A tryptophan stands in a loop of the target, flanked by a phenylalanine and a histidine, not far from a helix rich in charged side chains. The target is a Micrococcaceae peroxiredoxin (alkyl hydroperoxide reductase subunit C), from a family of enzymes that reduce peroxides. The binder is a helical miniprotein of 92 residues.

Target sequence: MAETPALRDAHGTGWPWPPVAPGERAVWLVFLPGAFTPVCTGELEWLGALAEELAADGVGVRVVSCDAAPVLREVAERMRLPGACVMLSDFWPHGAAARACGLLDEATGRPRRVSVLLDADGAERARVAPSTPGGARTPQDHRDAVARLA

Starting binder sequence: SELEALFSPSQLDFINQLAEMIVYLVKKVQRGEMSKERMFELSDGAGPNVKEARGGASVEDFREMVLEEIRKLDSSADFDLVNRVLDRLLAQ

Structure prediction before any mutation:
Amino acid sequence: MAETPALRDAHGTGWPWPPVAPGERAVWLVFLPGAFTPVCTGELEWLGALAEELAADGVGVRVVSCDAAPVLREVAERMRLPGACVMLSDFWPHGAAARACGLLDEATGRPRRVSVLLDADGAERARVAPSTPGGARTPQDHRDAVARLA
Amino acid sequence: SELEALFSPSQLDFINQLAEMIVYLVKKVQRGEMSKERMFELSDGAGPNVKEARGGASVEDFREMVLEEIRKLDSSADFDLVNRVLDRLLAQ
């Protein structure tokens, strides 16, 4: 039985599913296998700036992992992520958001490294994954996908 | 374990995530990277979810299940701090 995602940001505030805020025309769900891995850390270095850039275009960025909210808070503070880069905990029910997107790796219990672009109605419009296994995503691939929205 | 049999899969999933969170925060304090006060602030937010996830299980059984999972994750965790976090979570 699939459970409805119950996402919380790094400060414990609940977010709707899909996590689109009022006024946003679309949202990136940027899934991370774990917030403290070296590859994820490298991606977080540019996700803050991307989130600010896309916010001006009405596109939100939500960084989603199964880490508990306090852990995500520690990451956001350490990386000095701007408020536009919202980290959401998929802690309980475990991986419900990742599962809803077909991205929960059942063998590891962790989300795959994939970004999903949802429009304001929650319909999936694009995905971004690394070009190689174990590799990082790029900010340009996210921009390109947004540019293709009608 | 015999204790595991008292909990549903959903409860055990929550217990595992809670144990990981507690170990993480406690280890940060042990390393001088976080204050105890900050640790308690971050962990207190889980109180309502702990009560809901515990359901009909006794406080003692739930506590011991979390402790068992913490020991599996990192036996070097400061169990005085772990128990203080659990005391606060279970008092809510």
């Amino acid at each position: 039985m699939a459970e409805t995602p119950a996402l919380r940001d790094a400060h414990g505030t609940g977010w709707p599913w899909p996590p689109v805020a009022p006024g946003e025309r679309a949202v990136w769900l940027v899934f991370l296998p774990g917030a403290f891995t070296p590859v994820c850390t490298g991606e977080l270095e540019w996700l803050g700036a991307l989130a600010e850039e896309l916010a001006a275009d009405g596109v939100g960025v939500r960084v989603v992992s199964c880490d508990a909210a306090p852990v995500l808070r520690e990451v956001a503070e350490r990386m000095r992520l701007p408020g536009a880069c919202v980290m959401l905990s998929d802690f309980w029910p475990h991986g419900a958001a990742a599962r809803a997107c077909g991205l929960l790796d059942e063998a590891t219990g962790r989300p795959r490294r994939v970004s999903v672009l949802l429009d304001a109605d929650g319909a999936e419009r694009a995905r971004v994954a690394p070009s190689t296994p174990g590799g990082a995503r790029t900010p340009q691939d996210h921009r390109d996908a947004v540019a293709r929205l009608a | 374990s015999e204790l595991e049999a008292l909990f549903s899969p959903s409860q055990l999933d929550f217990i595992n995530q809670l144990a990981e969170m507690i170990v993480y925060l406690v280890k940060k304090v042990q390393r001088g990277e976080m204050s105890k006060e900050r640790m308690f602030e971050l962990s207190d937010g889980a109180g309502p979810n702990v009560k809901e996830a515990r359901g009909g299980a006794s406080v003692e059984d739930f506590r011991e299940m979390v402790l068992e999972e913490i020991r599996k994750l990192d036996s070097s965790a400061d169990f005085d701090l772990v128990n203080r976090v659990l005391d606060r979570l279970l008092a809510q």

All structures and outcomes here come from computational prediction, and none from experiment. Each trial makes one edit to the parent, the best binder so far, and is judged against it. The first parent is the starting design, which the prediction cannot place on the target with confidence.

Trial 1, L18Y, ranks level with the parent. It puts an aromatic ring in the binder's second helix, but the placement stays uncertain, so no contact can be trusted. Leu18 stays.

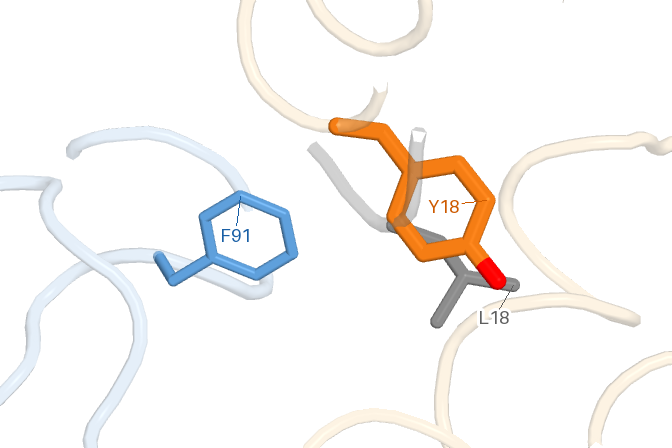
L18Y beside the target's Phe91, with the old side chain gray, the new one orange and target residues blue. Throughout, dashed lines are the polar contacts of just the one model drawn; the discussion ignores those that don't recur across predictions.

In trial 2, R38L leaves the ranking about where it was. Removing a positive charge from the binder's third helix does not settle how the proteins meet, and Arg38 is retained.

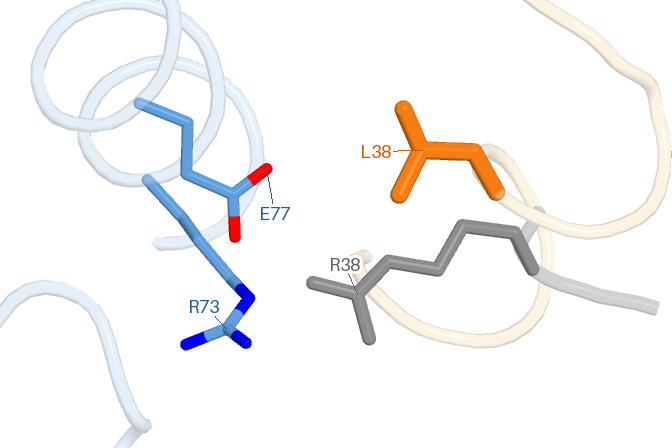
R38L with the target's Arg73 and Glu77.

L42W, in trial 3, is a poorer predicted binder and is dropped. It adds considerable bulk to the third helix, but with neither version reliably docked, no particular clash can be blamed.

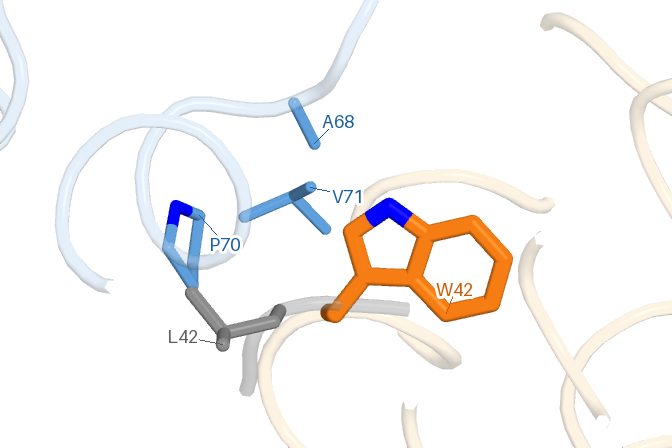
L42W with the target's Ala68, Pro70 and Val71, the old binder overlaid on the new pose.

Trial 4, L25N, ranks lower and is discarded. A small polar amide replaces a hydrophobic side chain in the second helix. Asparagine suits helices less well than leucine, though there is still no dependable interface to interpret.

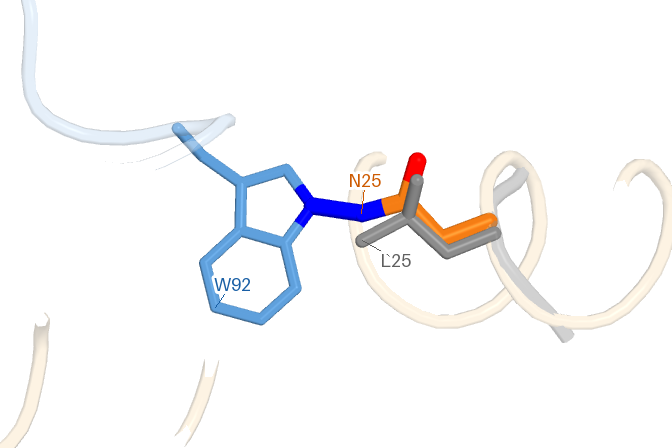
L25N with the target's Trp92, the old binder overlaid on the new pose.

With L25K, trial 5 is also expected to give a weaker binder, again of uncertain placement. Lysine is comfortable in a helix, so the likelier common cause of the two losses is reduced hydrophobicity. Leu25 remains.

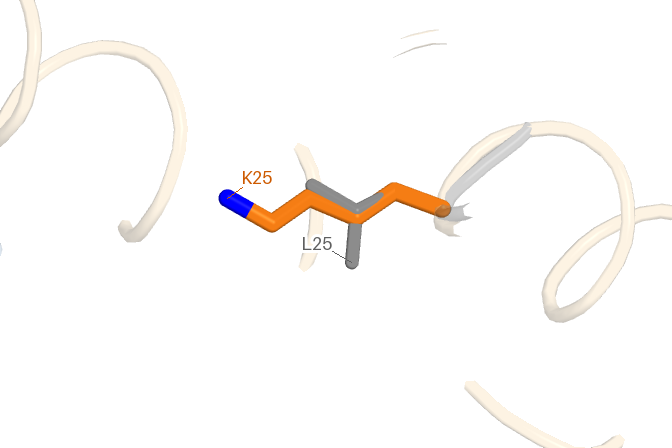
L25K, the old binder overlaid on the new pose, with no target residue near enough to draw.

Trial 6, D13N, is a far better predicted binder and becomes the parent. The complex now takes a defined arrangement, with Asn13 of the binder's second helix resting against the target's His94. Asparagine is almost the same size and shape as aspartate, so the gain probably comes from exchanging a charged carboxylate, which is costly to strip of water, for a neutral amide.

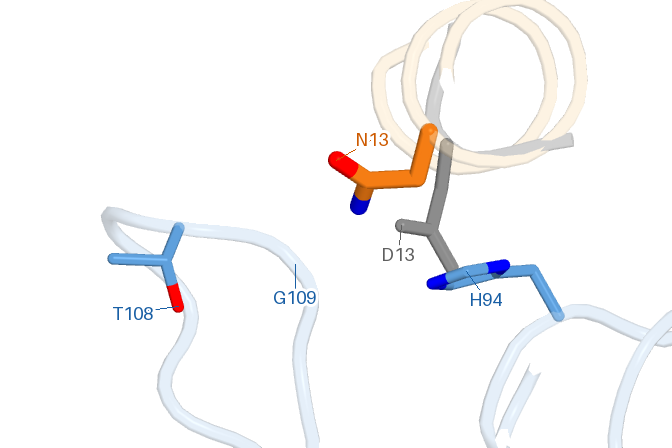
D13N with the target's His94, Thr108 and Gly109, the old binder overlaid on the new pose.

In trial 7, E20M ranks about the same and is not adopted. The binder's Glu20 forms a salt bridge with the target's Arg110 but also lies near the target's negative Asp67. Methionine gives up both the attraction and the repulsion while still touching Arg110, and these changes may roughly cancel.

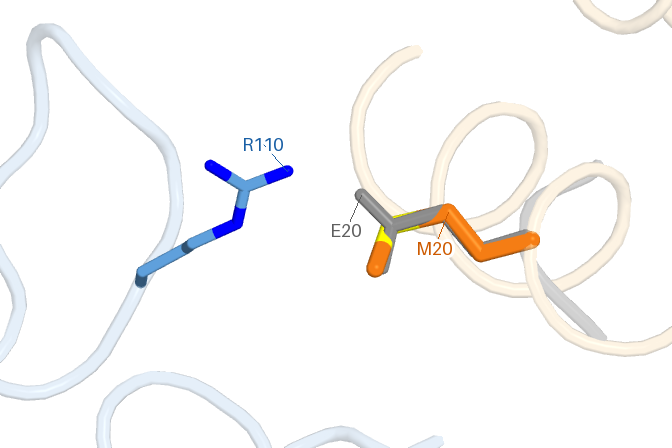
E20M with the target's Arg110.

N13E, trial 8, ranks far lower, so Asn13 stays. Glutamate still meets the target's His94, but the binder's Ser10 loses the target's Trp92, and its Gln17 loses both packing and a backbone hydrogen bond with the target's Cys66. Since both acids fare much worse than the amide, negative charge appears unwelcome at position 13.

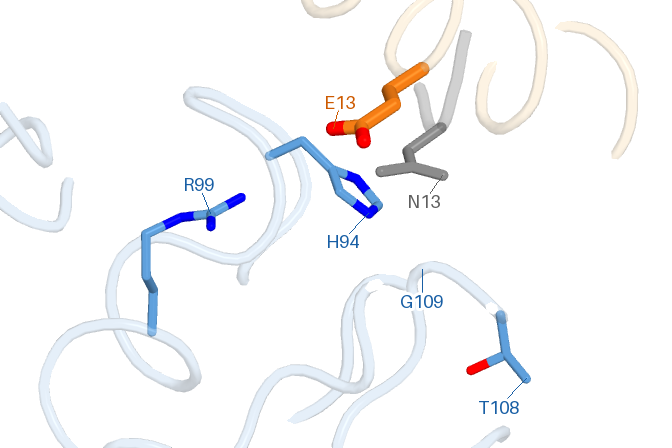
N13E with the target's His94, Arg99, Thr108 and Gly109.

Trial 9, R38K, is expected to be a weaker binder and is set aside. The binder's Arg38 makes a salt bridge to the target's Glu77, despite the like charge of the target's Arg73 nearby. Lysine keeps the repulsion and loses the bridge, perhaps for want of arginine's reach. The indifference to leucine in trial 2 probably reflects a parent that had no settled interface to lose.

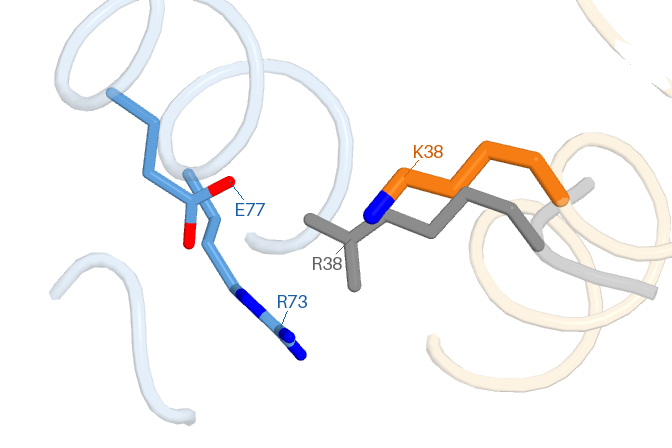
R38K with the target's Arg73 and Glu77.

In trial 10, E52L ranks lower and is not kept. Glu52, in the binder's third helix, only grazes the target's Trp92, whereas leucine lies against it. The added hydrophobic contact looks attractive, and the contacts do not explain the loss.

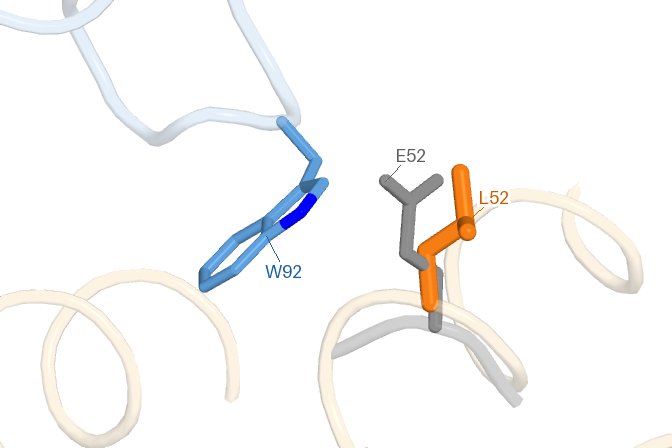
E52L with the target's Trp92.

S10R makes trial 11 a far poorer predicted binder, and Ser10 is retained. Like serine, arginine touches the target's Trp92, and it adds a salt bridge to the target's Glu3. However, the binder's Gln17 loses its hydrogen bond to the target's Cys66 backbone, and its Glu41 loses a salt bridge to the target's Arg73. The long side chain may shift the whole binder, gaining a peripheral contact at the expense of more useful ones.

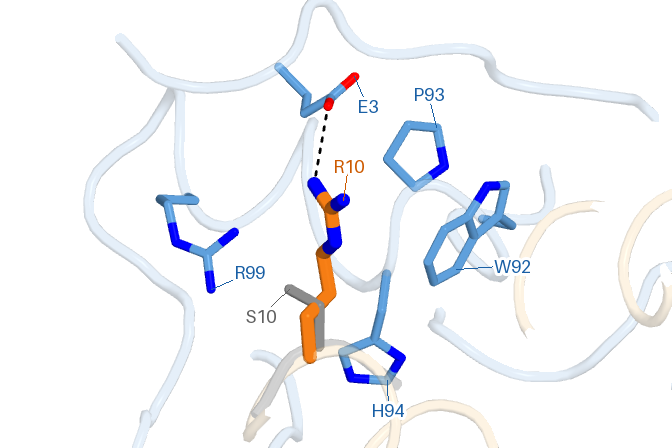
S10R with the target's Glu3, Trp92, Pro93, His94 and Arg99.

Trial 12, M21L, ranks far lower and is rejected. Met21, in the binder's second helix, lies against the target's Ala68 and Val71, while leucine reaches only Val71. The hydrogen bond from the binder's Tyr24 to the target's Glu74 also disappears. Both side chains are hydrophobic, so the shorter, branched shape of leucine is the likely problem.

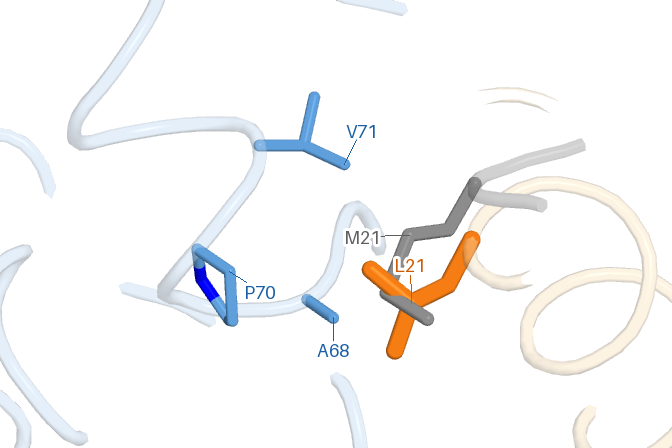
M21L with the target's Ala68, Pro70 and Val71.

In trial 13, Q17R is expected to be a stronger binder and is carried forward. The binder's Gln17 touches the target's Cys66 and Phe91 and hydrogen-bonds to the Cys66 backbone. Arginine keeps both packing contacts, hydrogen-bonds to the target's Gly109 backbone instead, and lies along the target's Arg110. The two positive charges are close, but arginines can stack, and the extra reach and packing seem to outweigh the repulsion.

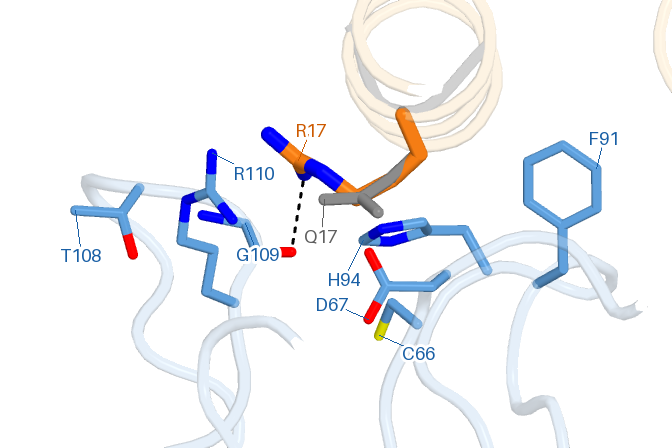
Q17R with the target's Cys66, Phe91, Gly109 and Arg110.

M21F, in trial 14, is a poorer predicted binder, so Met21 stays. Phenylalanine meets the same target residues as methionine does in this parent: Ala68, Pro70 and Val71. Elsewhere, contacts reshuffle. The binder's Asn13, Tyr24 and Leu42 gain packing with the target's Gly109, Val71 and Pro70, respectively. Its Ser10 and Leu18 lose the target's Trp92 and Phe91, and Tyr24 loses a hydrogen bond to the target's Arg78. Taken with the leucine result, this suggests that the spot needs a slender, flexible chain.

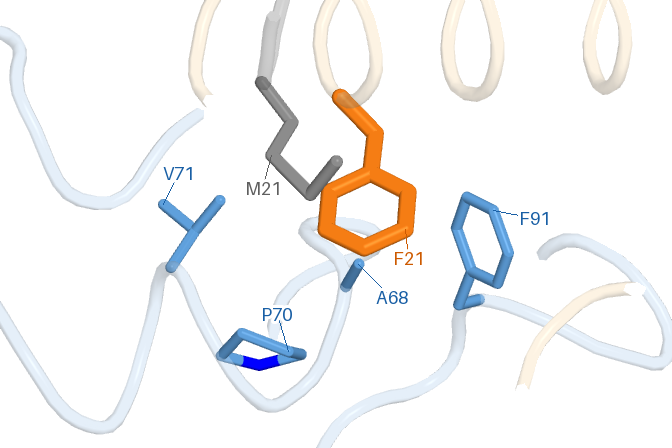
M21F with the target's Ala68, Pro70, Val71 and Phe91.

Trial 15, S43V, brings no real change in rank and is not taken up. Ser43, in the binder's third helix, just brushes the target's Pro70, and valine makes no consistent contact. The binder's Leu42 also parts from the target's Glu74. Position 43 appears marginal to recognition.

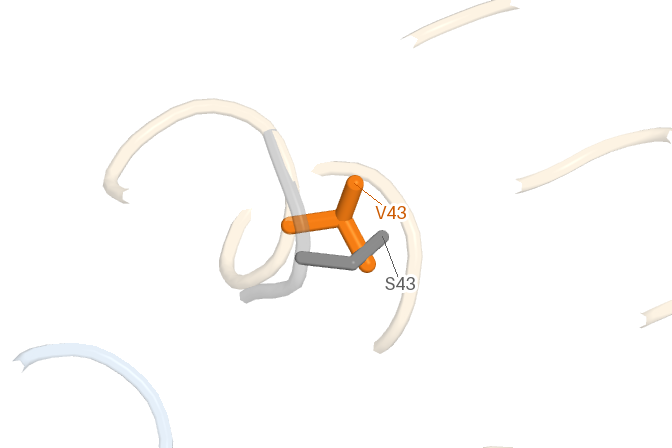
S43V, with no target residue near enough to draw.

With A53L, trial 16 ranks far lower, and Ala53 is kept. Both side chains meet the target's Trp92 from the binder's third helix, so the contacts alone do not account for the drop. Plausibly alanine already fills the available space, and leucine crowds the ring.

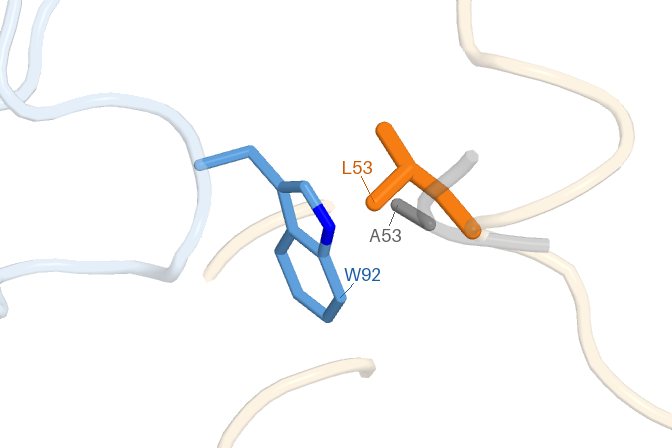
A53L with the target's Trp92.

Trial 17, L25F, is a better predicted binder and becomes the parent. The binder's Leu25 has no lasting contact with the target, whereas phenylalanine reaches Pro70, Val71 and Glu74 on the target's helix. The binder's Gln11 also gains contact with the target's Trp92, while its Met21 leaves the target's Ala68. The larger ring probably covers surface that leucine cannot reach, a preference for hydrophobic bulk that agrees with the earlier losses from asparagine and lysine.

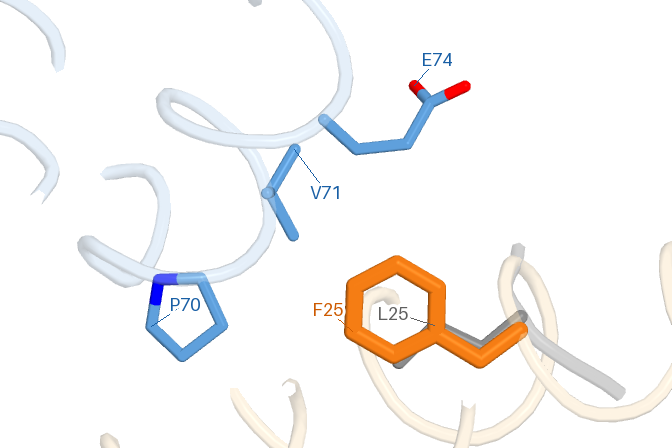
L25F with the target's Pro70, Val71 and Glu74.

In trial 18, F14L ranks about even with the parent, and Phe14 stays. Either side chain rests against the target's Phe91 and Trp92 from the binder's second helix, though with leucine the binder's Arg17 loses touch with the target's His94. Hydrophobic cover seems sufficient here, with or without a ring.

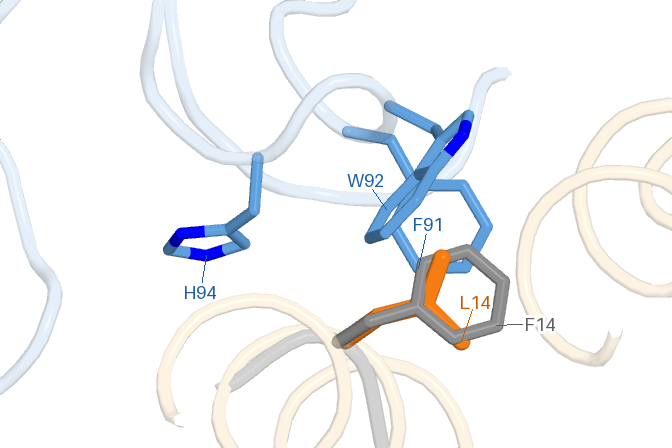
F14L with the target's Phe91, Trp92 and His94.

The best design overall is D13N+Q17R+L25F. It ranks far higher than the start, and its interface is predicted with confidence.

Final binder sequence: SELEALFSPSQLNFINRLAEMIVYFVKKVQRGEMSKERMFELSDGAGPNVKEARGGASVEDFREMVLEEIRKLDSSADFDLVNRVLDRLLAQ

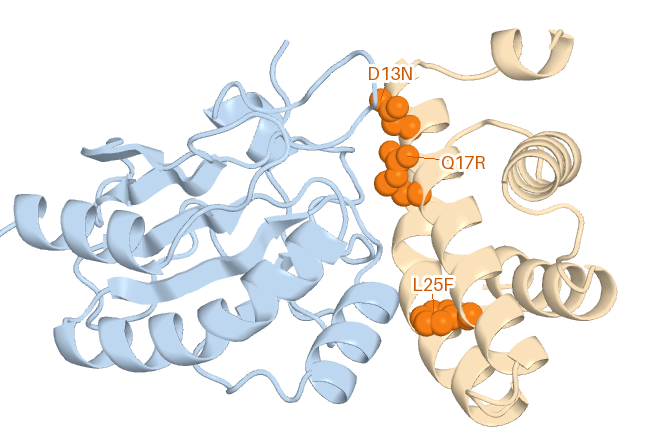
The final complex, with the target pale blue, the binder pale orange and the side chains changed from the start as orange spheres.

The predictions favor a binder that lays two helices across the target's aromatic loop and neighboring helix. At the loop, the binder's Phe14 and Leu18 cover the target's Phe91, and Phe14 also meets Trp92, where leucine serves about as well. Binder positions 10 and 53, which also touch Trp92, do best kept small. Position 13 prefers a neutral amide beside the target's His94, and position 17 an arginine long enough to reach the target's Gly109 backbone.

On the target's helix, Pro70 and Val71 are best served by flexible methionine at binder position 21 and broad phenylalanine at 25. Polar contacts border this patch. The binder's Tyr24 hydrogen-bonds to the target's Glu74 and Arg78, and its Lys28, Arg38 and Glu41 pair with the target's Glu74, Glu77 and Arg73, respectively. Of these, only Arg38 is tested directly, and it is preferred to lysine.

The predictions disfavor acids at binder position 13, bulk at 10 and 53, leucine at 52, branched or rigid replacements at 21, and polar side chains at 25. An added contact is not enough by itself, and it is best judged by how well the rest of the modelled interface survives it.